Ranked variants of a minibinder against Cys-tRNA(Pro)/Cys-tRNA(Cys) deacylase

The target is Cys-tRNA(Pro)/Cys-tRNA(Cys) deacylase.

Target sequence: MTPAINLAKKKKTPHKVHQYKHDPNNQNFGLEAVEALGQDPNCVFKTLLFCLDGQDKNLAVAVIPVNEKLNLKLAAKAAKGKKAEMADPNIAQKTTGYIVGGISPLGQKKALPTFIHSSALTLETMCVSAGKRGLEIELAPNDLATLCRAQFVDLCLSAE

Starting binder sequence: SRALRRYLRILRRFVPEFFREHGRYLIPGHPRYDELVEQFQAVVAYLYENFLVNLEQELEDAAQ

Modelled complex:
């Protein structure tokens, strides 16, 4: 039981938990989840941290499809910063309470500004990490946004 | 490049800190060995992917 799953249960949010055996040598975490779960790649999302304005501790969260890359100009715009860079993994782990490879947008130790790529709005449900590699939580996009106080915004250029 | 300097700075700090904290368990056959090797590899891969994202933005900015 992880903080992410505990939050969904506490709030009585409809959800499904998926578990798969991960390959410790496979470093493509998102695609491994897609293959193991047999789900549409557009419905499986990864959780990334970025920092703003050259300040390593000024963190925000981006939730984007596993087959996409975060666009840092769009991330900065979403968070109303001038510049975004991918976060230092040590700071990300300490701030969120999760280990890299399994970071969830749900149940983080510190509440961070959170942004979900707008493609999620076309989906009935989506999957995100539940706080461990090999553990996924499936829920409605609007429920996810409510639980982590997220906004839907463009974070990737593939749709445009 | 700023992306490369950031990547190298973080990597150079991470590796010694990881071995300082966990080095006594990094012995084949120890119960935590596989777990800790996996954590190390995950962070290194994450750093490299982050470097690529930062670098792509830096190159795009330079082309404007």
């Amino acid at each position: 039981m992880t903080p992410a799953i505990n939050l969904a249960k506490k709030k009585k949010t409809p959800h499904k938990v998926h578990q798969y055996k991960h390959d410790p040598n496979n470093q493509n975490f998102g695609l491994e989840a897609v293959e193991a779960l047999g789900q549409d790649p557009n419905c499986v999302f990864k959780t990334l941290l970025f920092c703003l304005d050259g300040q390593d501790k000024n963190l925000a969260v981006a939730v984007i499809p596993v087959n996409e890359k975060l666009n840092l100009k769009l991330a900065a715009k979403a968070a109303k910063g001038k510049k975004a860079e991918m976060a230092d993994p040590n700071i990300a782990q300490k701030t969120t309470g999760y280990i890299v490879g399994g970071i969830s947008p749900l149940g983080q130790k510190k509440a961070l500004p959170t942004f979900i790529h707008s493609s999620a709005l076309t989906l009935e449900t989506m999957c995100v990490s539940a706080g461990k590699r090999g553990l996924e939580i499936e829920l409605a996009p609007n429920d996810l946004a409510t639980l982590c106080r997220a906004q839907f915004v463009d974070l990737c250029l593939s749709a445009e | 490049s700023r992306a490369l300097r950031r990547y190298l700075r973080i990597l150079r700090r991470f590796v010694p800190e990881f071995f300082r904290e966990h080095g006594r368990y990094l012995i084949p056959g120890h119960p935590r060995y596989d777990e800790l090797v996996e954590q190390f590899q995950a962070v290194v891969a994450y750093l490299y992917e982050n470097f690529l994202v930062n670098l792509e933005q830096e190159l795009e900015d330079a082309a404007q």

All structures and binding outcomes here are computed predictions, and none comes from an experiment.

The first trial is Arg6Met, in the binder's first helix. Arg6 forms salt bridges with target Asp56 and Glu85 and a hydrogen bond to the backbone of target Met86. The replacement is predicted to reduce affinity sharply. Methionine only rests against Glu85, so the lost charge and hydrogen bond are the likely cause. The starting design remains the incumbent.

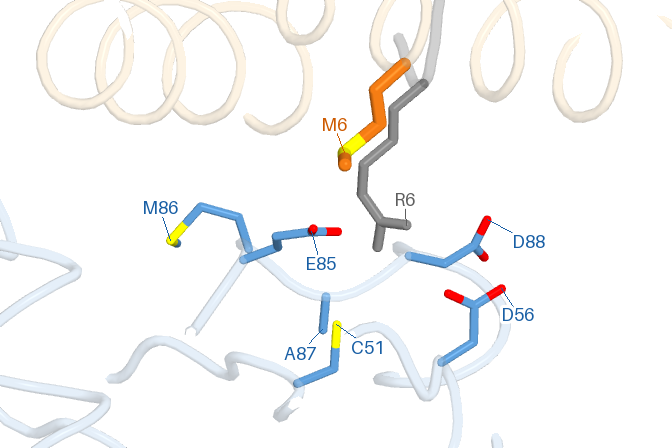
Arg6Met, with the old side chain in gray, the new one in orange, and target residues including Asp56, Glu85 and Met86 in blue. These views use one predicted model apiece and draw its polar contacts as dashes; the discussion ignores those that don't recur across predictions.

Ala45Thr/Glu56His changes the second helix, where Ala45 touches target Gln27 and Glu56 pairs with target Lys69. In the prediction, the binder holds the target much as before. Threonine keeps the Gln27 contact while histidine finds no steady partner, which suggests that the Lys69 salt bridge is dispensable. Neither replacement is kept.

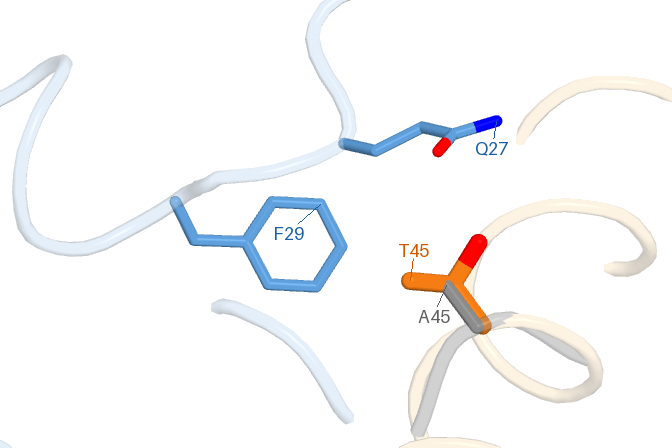
Ala45Thr beside target Gln27 and Phe29.

Leu47Ala shortens a second-helix side chain that lies against target Pro89. Predicted affinity goes up, and the variant becomes the incumbent. Alanine only grazes the proline and binder Val43 gains contact with target Val100, although the binder's Arg6 loses its bridge to target Glu85 and its Ala42 eases off target Phe29. A smaller residue may let the helix settle more comfortably.

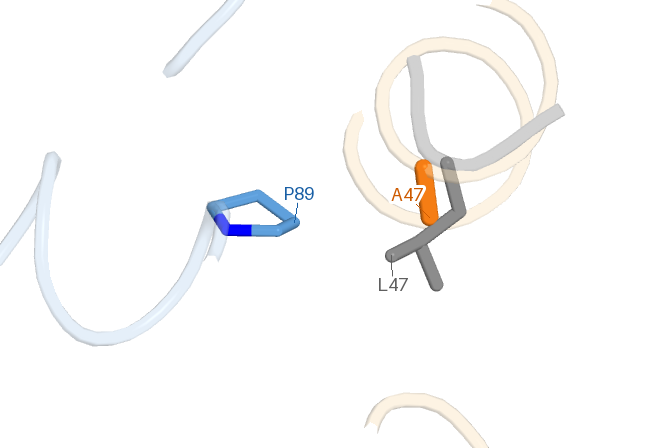
Leu47Ala beside target Pro89.

Arg13Trp/Ala42Leu replaces an arginine paired with target Asp88 and an alanine just within reach of target Phe29 and Val100. This binder is expected to match the incumbent, which stays. Tryptophan meets target Asn90, leucine meets Phe29, and binder Arg9 picks up target Asp56. These gains may offset the loss of the Asp88 bridge and of binder Val43's contact with Val100.

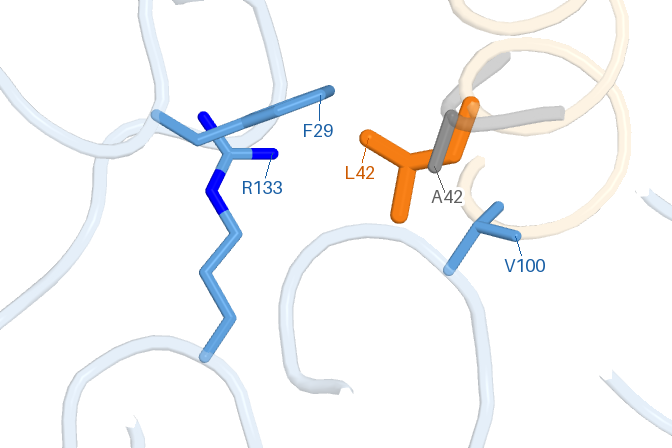
Ala42Leu with target Phe29, Val100 and Arg133.

Gln41Arg alters a second-helix residue that skims target Pro24 and Asn25. It appears to have no real effect on modelled binding and is not kept. Arginine donates a hydrogen bond to Asn25, but at the rim of the interface that bond may be worth little more than one to water.

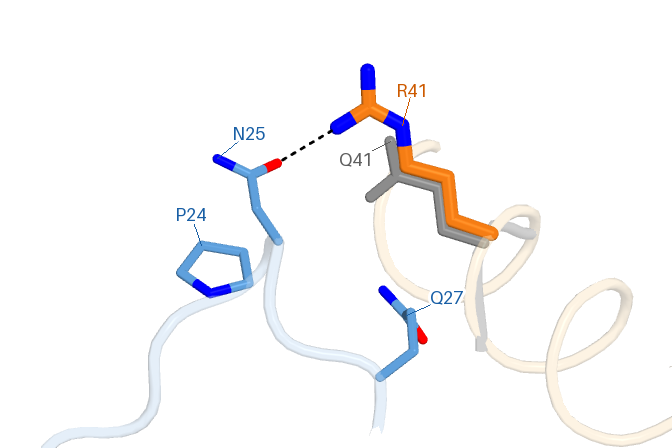
Gln41Arg near target Pro24, Asn25 and Gln27.

Arg6Leu replaces the arginine that, in the incumbent, links to target Asp56 and the Met86 backbone. The computed effect is a large reduction in affinity. Leucine hardly reaches target Glu85, and binder Asn54 also loses its hydrogen bond to Met86. As with methionine, a hydrophobic side chain seems a poor partner for this acidic patch.

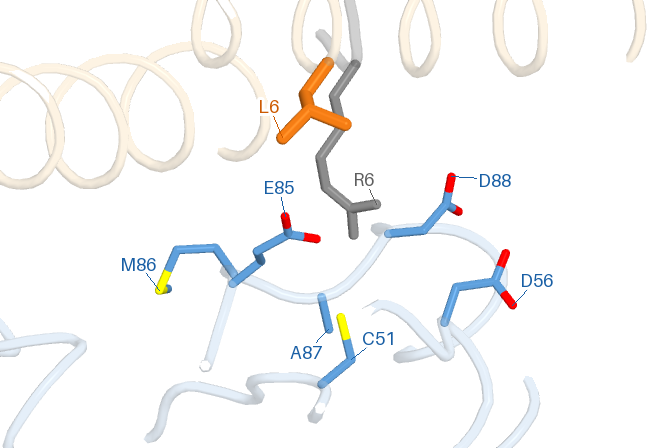
Arg6Leu with target Asp56, Glu85 and Met86.

Ala47Tyr puts an aromatic ring where alanine lightly brushes target Pro89. The binder is predicted to bind far less avidly, so alanine stays. Tyrosine presses against the proline and binder Arg6 regains target Glu85, much as with the original leucine. Bulk here probably keeps the helix from its preferred seat, despite the added contact.

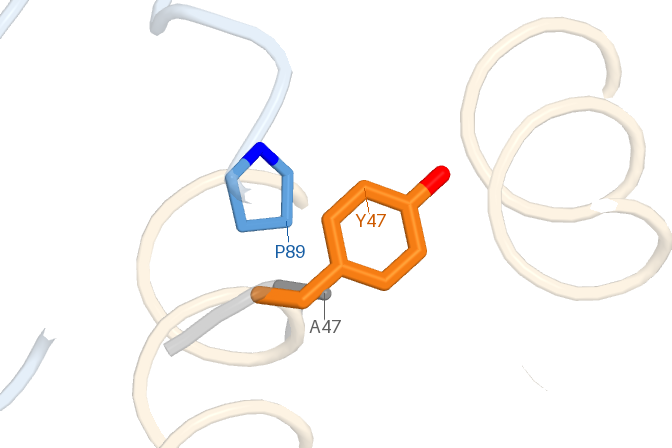
Ala47Tyr beside target Pro89.

Glu38Tyr/Asn54Trp changes two distant points on the second helix. Glu38 hydrogen-bonds to target His22, touches Pro24 and pairs with Arg133, while Asn54 lies against target Glu85 and Met86 and bonds to the latter's backbone. Predicted affinity drops steeply, and the pair is rejected. Both rings find surfaces to lean on, but those polar bonds vanish and binder Val53 leaves target Leu72 and Met86. Lost bonding or crowding could be responsible, and the blame cannot be divided between the replacements.

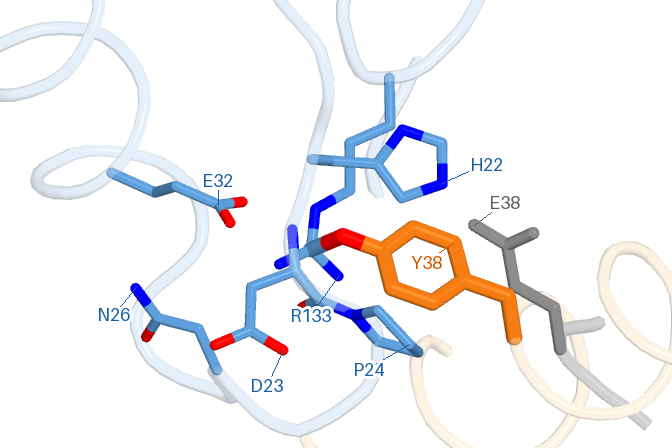
Glu38Tyr with target residues including His22, Pro24 and Arg133.

Gln39Val changes a second-helix residue resting on target Ile99. The variant is computed to be level with the incumbent and is not carried forward. Valine keeps the same contact, which apparently does not depend on the glutamine amide.

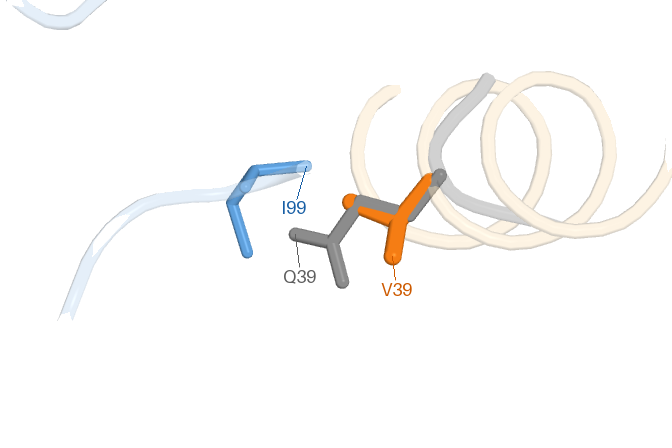
Gln39Val beside target Ile99.

Arg6Gly removes the side chain that reaches target Asp56 and the Met86 backbone. It appears to impair predicted binding, and arginine stays. Glycine makes no lasting contact and the binder shifts, so that its Arg13 takes over Asp56 while its Arg2 loses target Glu85. That partial compensation may be why the penalty is milder than with methionine or leucine.

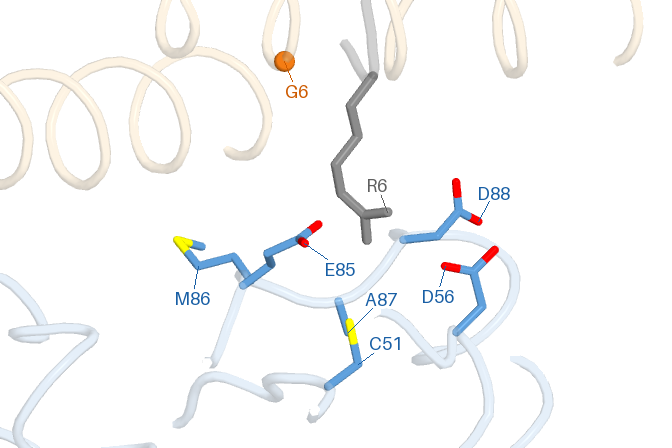
Arg6Gly with target Asp56, Glu85 and Met86.

In Ile10Tyr/Gln57Glu, the first-helix isoleucine contacts target Asp88 and Pro89, and the second-helix glutamine contacts target Leu72 and Lys73. The pair is modelled as an affinity-reducing change and is dropped. Tyrosine adds a hydrogen bond to target Asn90 and glutamate a salt bridge to Lys73, but binder Gln39 and Val43 lose target Ile99 and Pro89, respectively. The new bonds may come at the expense of the fit elsewhere.

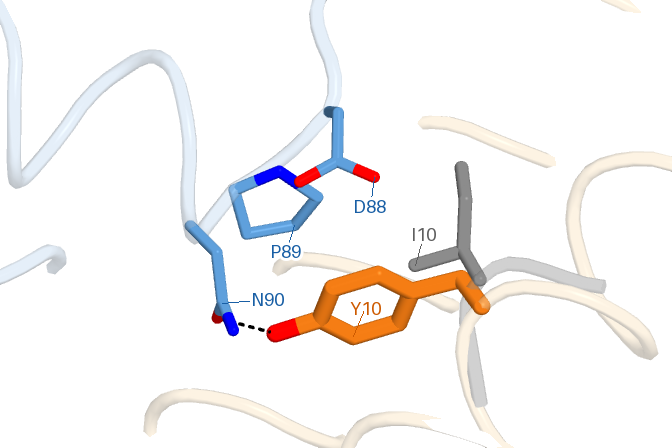
Ile10Tyr with target Asp88, Pro89 and Asn90.

Ala47Gly/Asp61Tyr replaces the alanine near target Pro89 and an aspartate, late in the second helix, that pairs with target Lys73. The binder is expected to bind less avidly, so the incumbent stands. Glycine still just reaches Pro89, while tyrosine lies along Lys73 without a salt bridge and binder Gln57 loses that lysine. Either the missing charge pair or glycine's low helix propensity could explain the result.

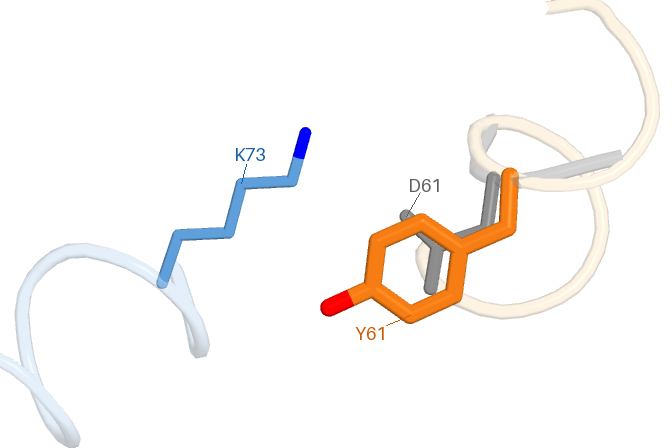
Asp61Tyr beside target Lys73.

Pro16Arg/Asn54Asp changes a first-helix proline with no stable target contact and the asparagine that sits against target Glu85 and Met86. Computed affinity rises, and both replacements enter the incumbent. Arg16 has no steady target partner, Asp54 keeps the asparagine's contacts and backbone hydrogen bond, and binder Arg6 now leans on Glu85. The contacts do not clearly explain the gain. Removing a proline may steady the helix, but neither replacement is tested alone.

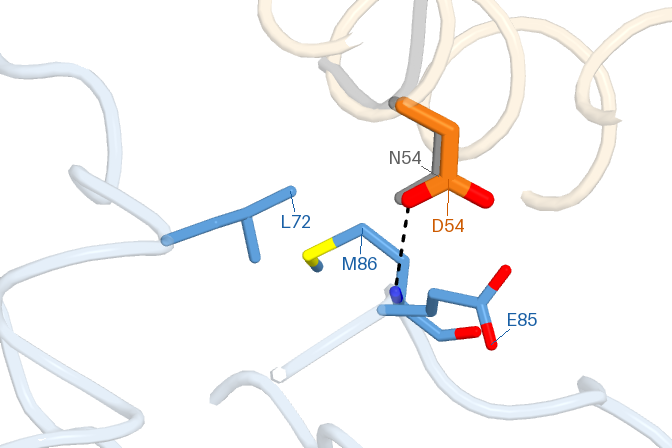
Asn54Asp with target Leu72, Glu85 and Met86.

Tyr46Gln replaces a ring in the middle of the second helix that contacts target Pro89 and Val100. This binder is predicted to outbind the incumbent and takes its place. Glutamine keeps both contacts, while binder Ile10 and Val43 come away from Pro89. No new bond accounts for the result, though a slimmer side chain may fit more easily between these target loops.

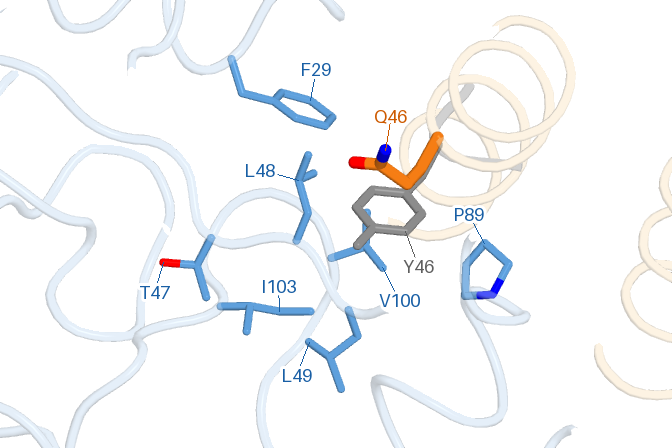
Tyr46Gln with target residues including Phe29, Pro89 and Val100.

Gln41Leu changes the glutamine at the fringe of target Pro24, Asn25 and Gln27. It appears to leave computed binding unchanged and is not adopted. Leucine makes only glancing contact with Gln27, which, like the arginine result, suggests that this position contributes little.

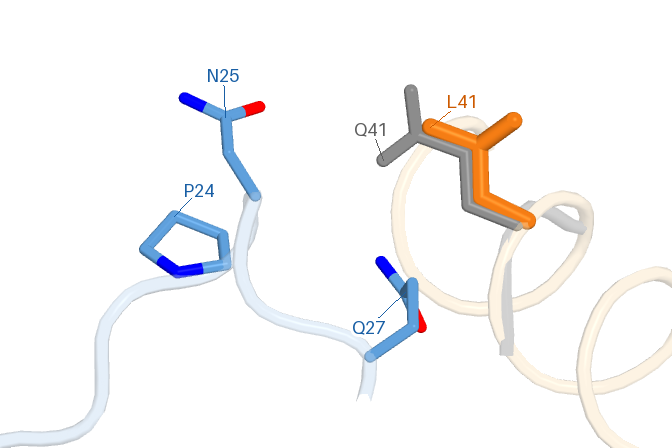
Gln41Leu near target Pro24, Asn25 and Gln27.

Arg6Lys exchanges the arginine that now pairs with target Asp56, leans on Glu85 and bonds to the Met86 backbone. The replacement is predicted to be affinity-neutral, and arginine is retained. Lysine forms its salt bridge with Glu85 and preserves the backbone bond. A positively charged hydrogen-bond donor seems to be what matters, whichever acid it meets.

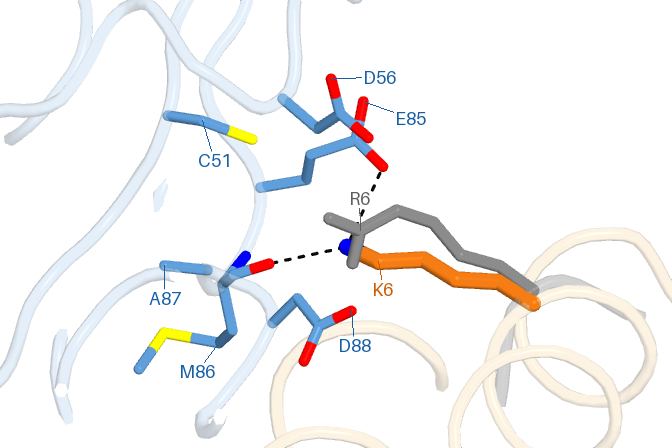
Arg6Lys with target Asp56, Glu85 and Met86.

The best design overall carries Pro16Arg/Tyr46Gln/Leu47Ala/Asn54Asp. It ranks far above the start in predicted binding, and its interface is modelled with confidence.

Final binder sequence: SRALRRYLRILRRFVREFFREHGRYLIPGHPRYDELVEQFQAVVAQAYENFLVDLEQELEDAAQ

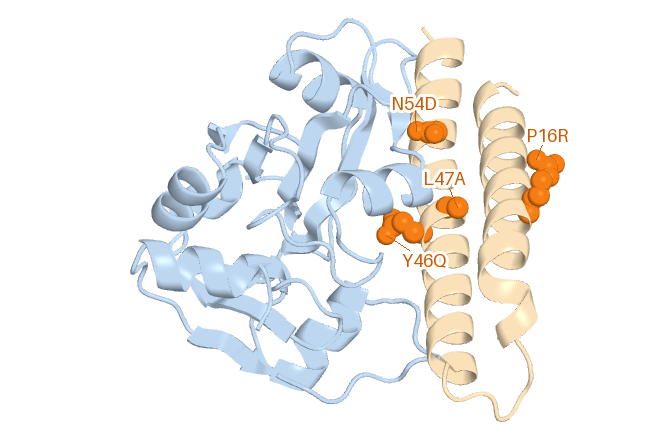
The whole final complex, with the target in pale blue, the binder in pale orange and the side chains that differ from the start as orange spheres.

Against this target, the predictions most clearly favor arginine or lysine at binder position 6, reaching target Asp56 or Glu85 and the Met86 backbone. Near target Pro89 and Val100 they favor modest size, with alanine over leucine or tyrosine at binder position 47 and glutamine over tyrosine at 46. Binder Arg16 and Asp54 are favored as a pair. Evidence from paired replacements also supports keeping binder Glu38 against target His22 and Arg133, a small polar residue at binder position 54 against target Met86, and binder Asp61 against target Lys73.

Binder positions 39, 41, 45 and 56 tolerate the replacements tried, as do 13 and 42 when changed together. The predictions argue against a hydrophobic residue or glycine at position 6, bulk at 47, the Ile10Tyr/Gln57Glu combination, and trading the polar residues at 38 and 54 together for aromatic rings.